Student: How does a nanobody grip a surface where charged side chains are mixed with greasy patches and exposed backbone? That is the problem posed by this site on the mono-oxygenase ydhR, from Alphaproteobacteria.

The target sequence: MILEMVSFERPEGFSDADLLEDARSTVAKWRADPDLIRKHFARAEDGTIAGIYLWPDRAAAERAHDAEWVERFRARTGRTPRFAYFDIFMLIDNTADSVEEFPLD

The starting nanobody: QVKLEESGGGLVQAGGSLRLSCAASGSISSIDIMGWFRQAPGKEREFVADILLSSGSTYYADSVKGRFTIYRDNYKNTVYLQMNSLKPEDTAVYYCNALDLKRSAEYWGQGTQVTVSS

Tutor: It has to pair charges and hydrogen-bonding groups while fitting nonpolar surfaces together. The structures and binding changes here are all predicted, not measured. Numbering runs sequentially along each chain, without an antibody scheme, and each candidate is compared with the incumbent, the best design so far.

Student: The binder's L52, in CDR2, rests against the target's E71. Does L52I impair binding?

Tutor: Yes, predicted binding is severely impaired, and no reliable complex emerges. Isoleucine branches closer to the backbone, which may spoil the fit against the target's helix.

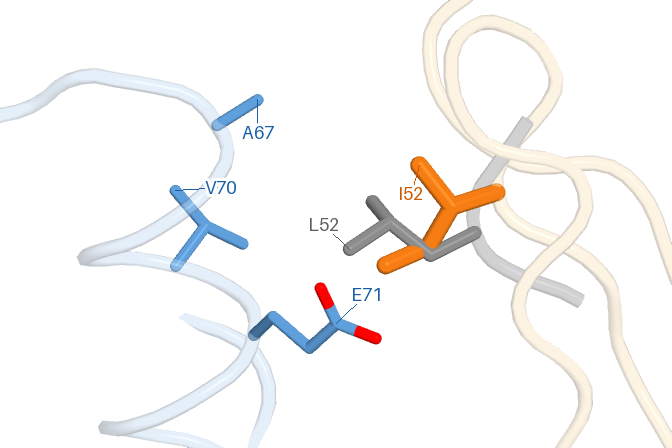
L52I near target A67, V70 and E71, with the old side chain gray, the new one orange and target residues blue. Throughout, dashed lines are the polar contacts of just the one model drawn; the description keeps to bonds found in a majority of the models.

Student: In CDR3, L101 nestles against target V70, T80 and F83, and its backbone hydrogen-bonds to that of F83. Will L101D let the binder engage more strongly?

Tutor: No, far less strongly in the prediction, with no dependable placement. Burying a charge in that largely nonpolar patch is probably costly.

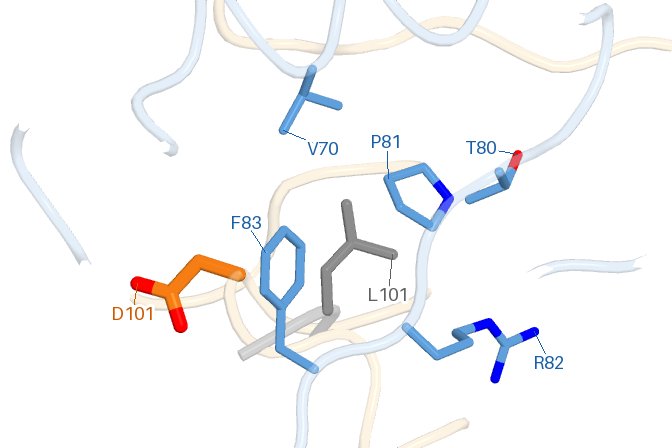
L101D overlaid on the incumbent's pose, with target V70, T80 and F83.

Student: Say whether L101V, at that same patch, raises binding.

Tutor: It doesn't; it sharply lowers predicted binding and leaves the pose uncertain. Valine is nonpolar but perhaps too short to reach across the patch.

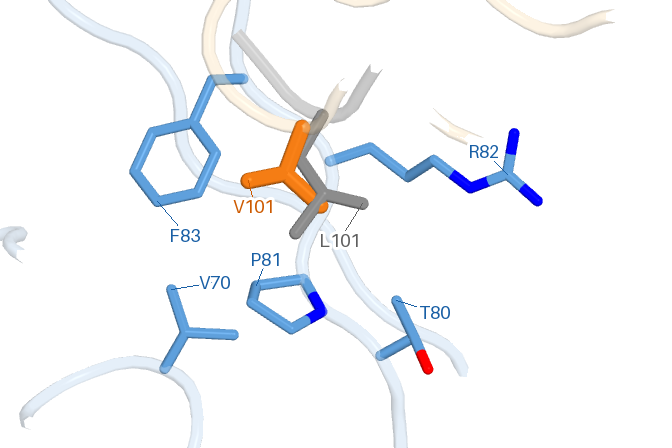
L101V beside target V70, T80 and F83.

Student: The binder's D50, in CDR2, forms a salt bridge with target R74. Evaluate D50Q: better binder, worse binder, or equivalent?

Tutor: A worse binder, as modelled, without a trustworthy pose. Glutamine is longer and neutral, so it presumably cannot replace that charge pair.

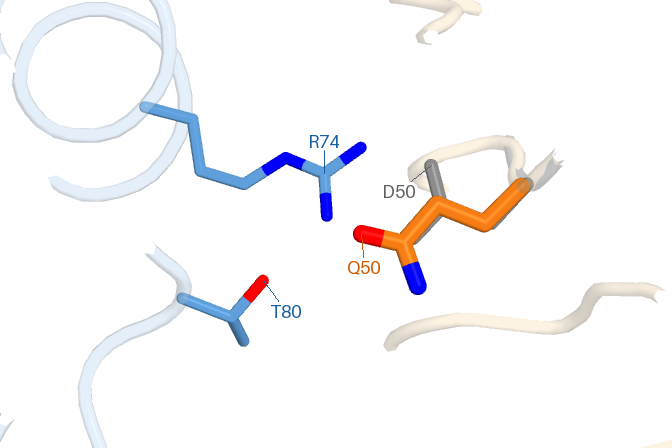
D50Q overlaid on the incumbent's pose, with target R74 and T80.

Student: S55, also in CDR2, only grazes target E71. Suppose S55D were introduced. What would happen to binding?

Tutor: It would be expected to weaken. The aspartate puts a negative charge near E71, and the binder's S57 loses its hydrogen bond to that glutamate. Repulsion is the likely cause.

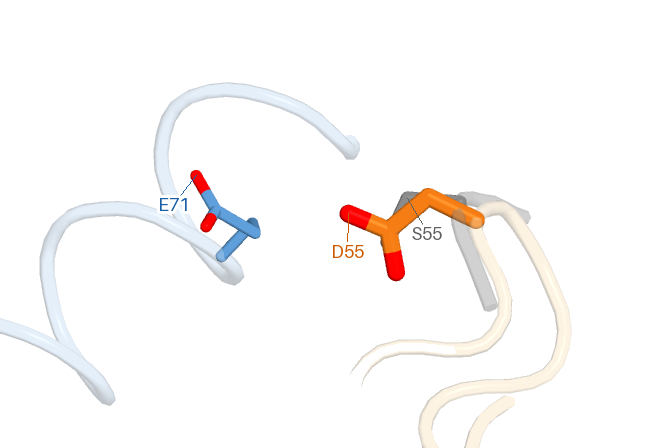
S55D beside target E71.

Student: Back to the aspartate paired with target R74. Does D50W impair binding?

Tutor: Yes, predicted binding is heavily impaired, and the binder finds no convincing position. Tryptophan removes the charge and probably crowds the arginine too.

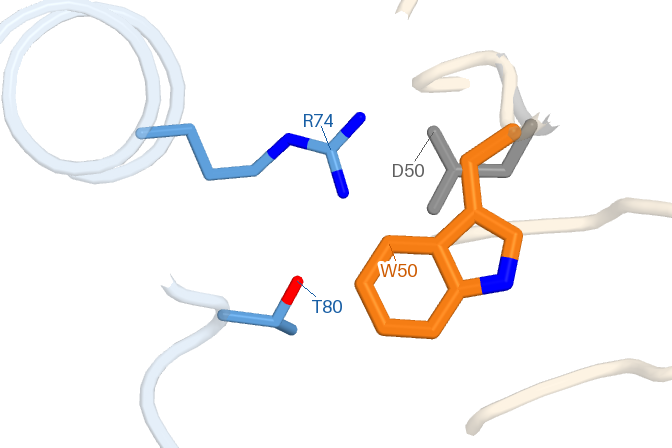
D50W overlaid on the incumbent's pose, with target R74 and T80.

Student: I33, in CDR1, leans on target R74. Will I33H let the binder engage more strongly?

Tutor: No, the predicted engagement is much weaker and its geometry unresolved. Arginine has a greasy stem, which may suit isoleucine better than a polar ring.

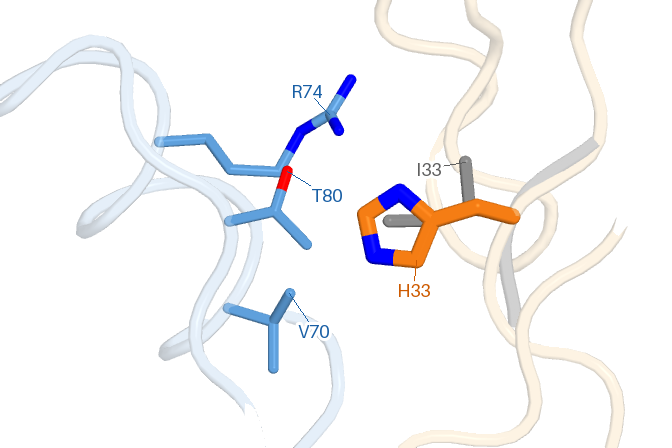
I33H overlaid on the incumbent's pose, with target V70, R74 and T80.

Student: Return to the leucine against target V70, T80 and F83. Say whether L101T raises binding.

Tutor: It doesn't; computed binding falls steeply, with no credible pose. Threonine likely shares valine's short reach and adds a hydroxyl to bury.

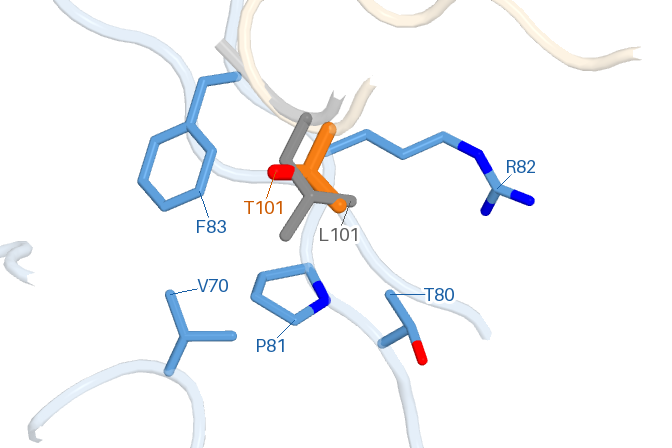
L101T beside target V70, T80 and F83.

Student: S57, in CDR2, touches and hydrogen-bonds to target E71. Is S57V better, worse, or equivalent?

Tutor: Equivalent in the prediction, so the incumbent stays. Valine keeps the contact with E71 without the hydrogen bond. Either that bond contributes little or nonpolar contact makes up for it.

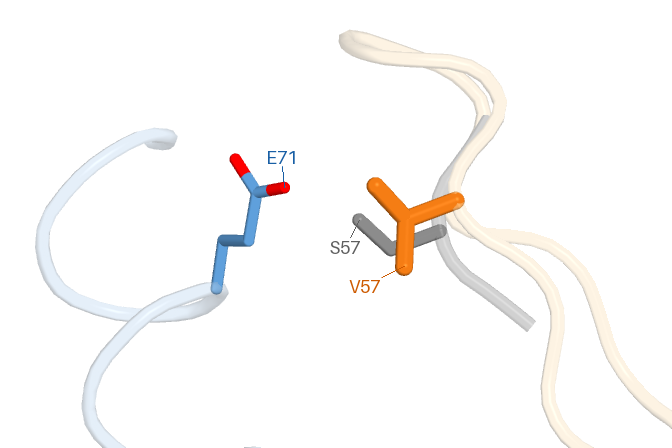
S57V beside target E71.

Student: S104, in CDR3, hydrogen-bonds to the backbone of target F83. What would happen to binding with S104T?

Tutor: It would probably weaken, going by the model. Threonine loses the bond and merely brushes target F83 and A84. Its extra methyl may keep the hydroxyl from lining up.

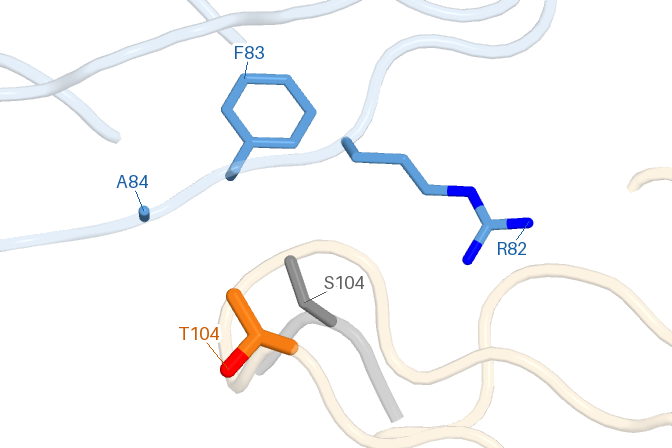
S104T beside target R82, F83 and A84.

Student: Y59, in CDR2, lies against target R74 and A75 and hydrogen-bonds to their backbone. Does Y59F impair binding?

Tutor: No, it improves predicted binding, and this candidate becomes the incumbent. The hydrogen bonds go, and the ring now rests on target R74 and G78. Without a hydroxyl to accommodate, it may settle more comfortably where the helix ends.

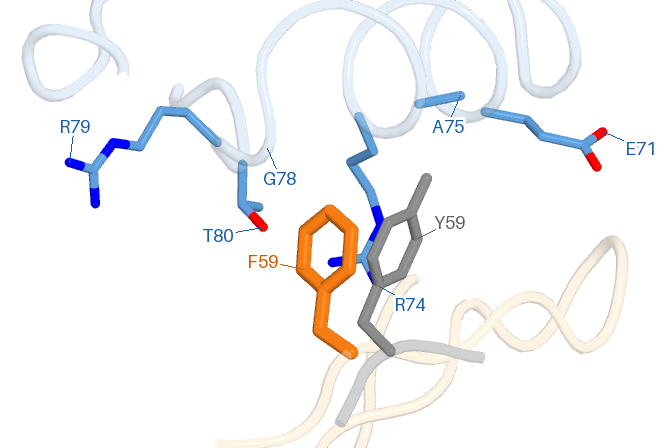
Y59F beside target R74, A75 and G78.

Student: L99, in CDR3, sits against target R82. Will L99Y let the new incumbent engage more strongly?

Tutor: No, it is predicted to engage far less strongly, and its placement becomes unreliable. Tyrosine may be too bulky beside that strand.

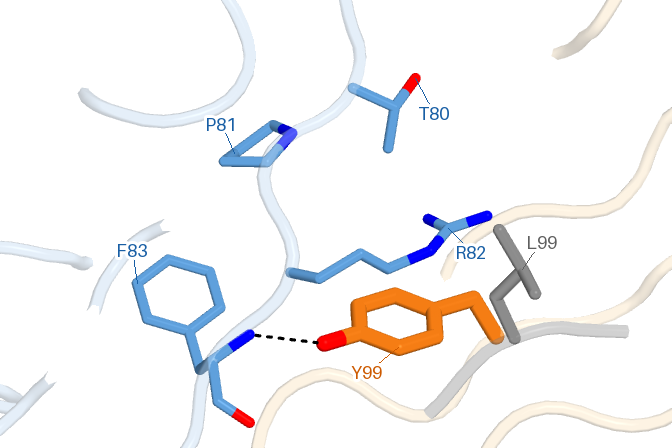
L99Y beside target T80, P81, R82 and F83.

Student: L101 still contacts target V70, T80 and F83, with its backbone bond. Say whether L101F raises binding.

Tutor: It doesn't; it lowers computed binding. The ring touches the same residues, and the binder's D50 gains a hydrogen bond to T80. But the backbone bond disappears, and the binder's K102 loses hold of target H65, F83 and Y85. The larger ring seems to displace CDR3.

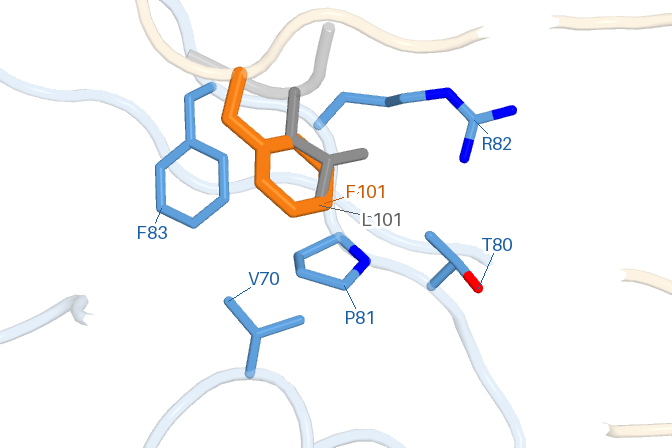
L101F beside target V70, T80 and F83.

Student: In this incumbent, S57 only skims target E71 and R74. Evaluate S57Q: better, worse, or equivalent?

Tutor: A better binder by prediction, and the new incumbent, carrying S57Q/Y59F. Glutamine lies against E71 and hydrogen-bonds to both its backbone and R74. A longer, neutral amide appears well suited to bridging these oppositely charged residues.

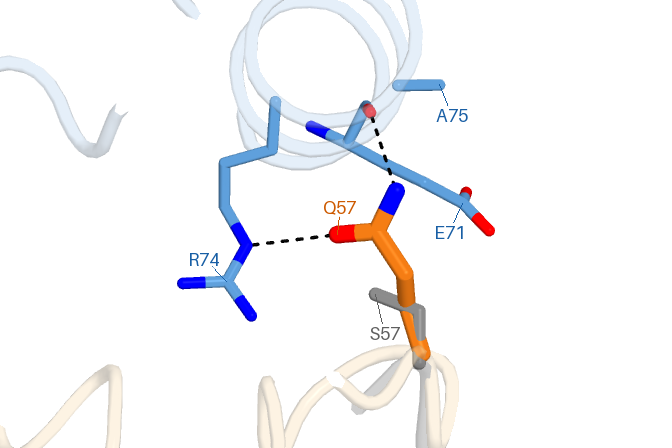
S57Q beside target E71, R74 and A75.

Student: K102, in CDR3, lies along target F83 and Y85 and hydrogen-bonds to the backbone of H65. Suppose K102S were introduced. What then?

Tutor: Binding would be expected to weaken greatly. Serine makes only faint contact with target R58, F83 and Y85. It probably lacks the length to cover the rings and reach H65.

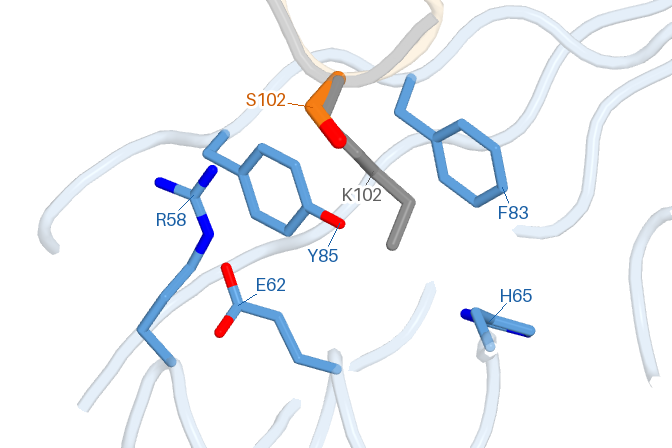
K102S beside target R58, H65, F83 and Y85.

Student: F59 rests on target R74 and G78. With Q57 now present, does F59Y impair binding?

Tutor: Yes, predicted binding is impaired. The tyrosine scarcely meets R74 and G78 and does not regain its earlier hydrogen bonds. The hydroxyl looks unhelpful with either serine or glutamine at binder position 57.

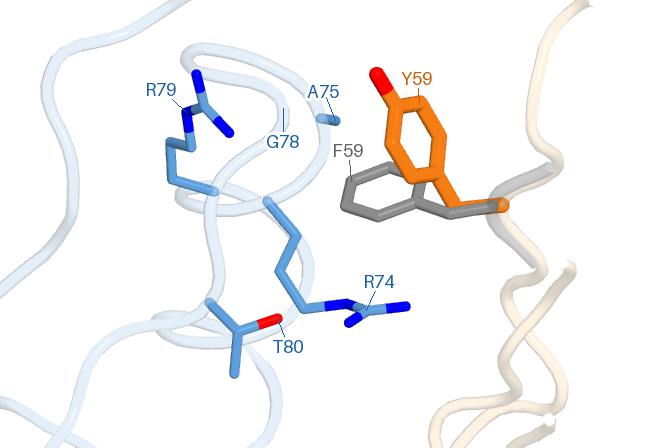
F59Y beside target R74, A75 and G78.

Student: Take the leucine on target V70, T80 and F83 again. Will L101W let the binder engage more strongly?

Tutor: No, much less strongly according to the prediction, which settles on no clear pose. Tryptophan likely overfills a space where phenylalanine already seems large.

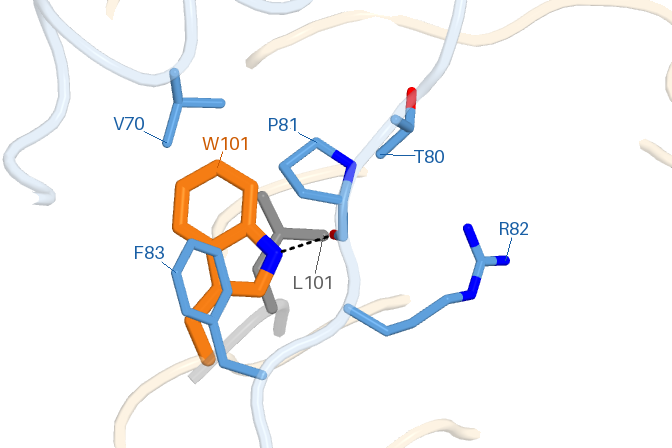
L101W beside target V70, T80 and F83.

Student: D50 still has its salt bridge to target R74. Say whether D50E raises binding.

Tutor: It doesn't; predicted binding drops a long way. Glutamate keeps the bridge and adds a hydrogen bond to target T80, while the binder's L101 loses contact with target V70. The extra carbon may push the partners out of register, so charge alone seems insufficient.

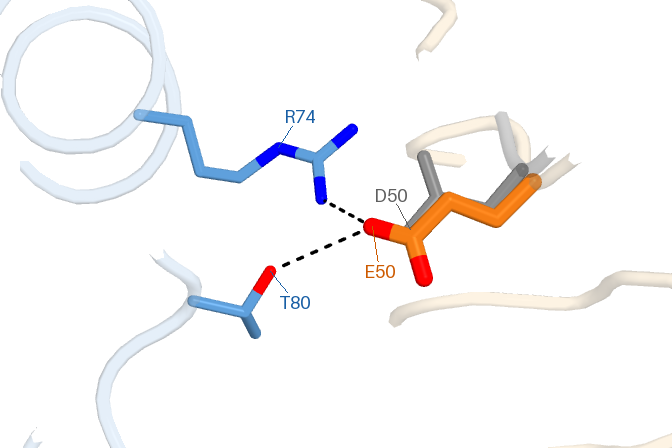
D50E beside target R74 and T80.

Student: Q57 lies against target E71, bonding to its backbone and to R74. Is Q57R better, worse, or equivalent?

Tutor: A much worse binder, as computed. Arginine touches E71 and forms a salt bridge with it, but glutamine's hydrogen bonds are gone. The binder's I33, L52 and F59 also lose contact with target T80, V70 and G78, respectively. Its bulk, or its charge near R74, may disturb the wider fit.

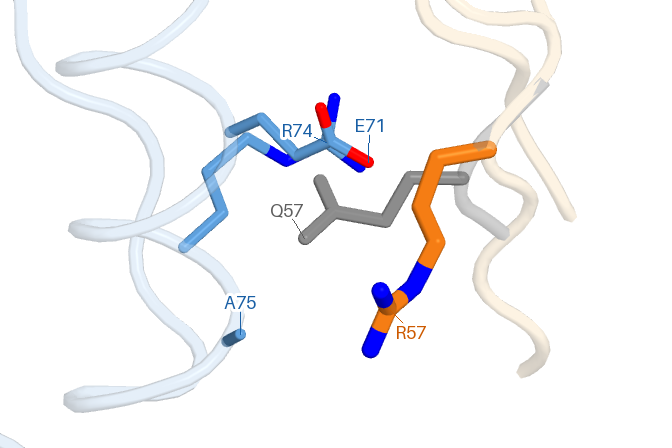
Q57R beside target E71, R74 and A75.

Student: Which design is best overall?

Tutor: The one carrying S57Q/Y59F. It is predicted to bind far better than the start, though confidence in its interface is only moderate.

Its sequence: QVKLEESGGGLVQAGGSLRLSCAASGSISSIDIMGWFRQAPGKEREFVADILLSSGQTFYADSVKGRFTIYRDNYKNTVYLQMNSLKPEDTAVYYCNALDLKRSAEYWGQGTQVTVSS

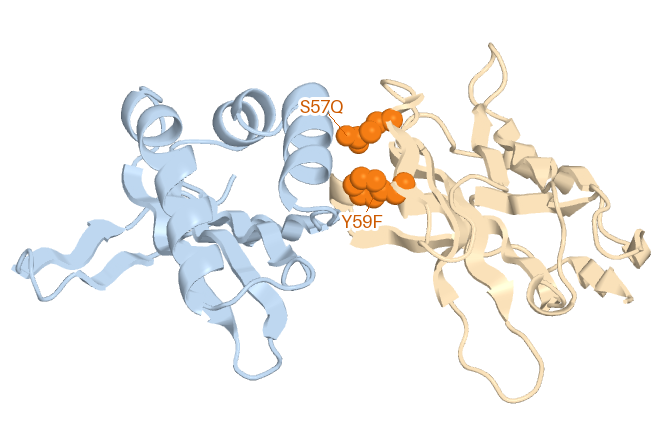
The final complex, with the target pale blue, the binder pale orange and the side chains that differ from the start as orange spheres.

Student: So what does this target want from a binder?

Tutor: Around the target's helix, the predictions favor surrounding R74 with a short acid at binder position 50, isoleucine at 33, a neutral amide at 57 and a ring without a hydroxyl at 59. Leucine at 52 covers target V70 and E71, while serine at 55 hydrogen-bonds to E71.

Along the target's strand, they favor leucine at binder position 101, fitting against V70, T80 and F83 and pairing with the F83 backbone. Leucine at 99 meets R82, lysine at 102 spans F83 and Y85 to reach H65, and serine at 104 bonds to the F83 backbone.

They disfavor an acid at 55, arginine at 57, a polar ring at 33, a shortened side chain at 102, extra bulk at 50, 99 or 101, and branching near the backbone at 52, 101 or 104. Even a new hydrogen bond or salt bridge can accompany weaker predicted binding when the surrounding fit suffers.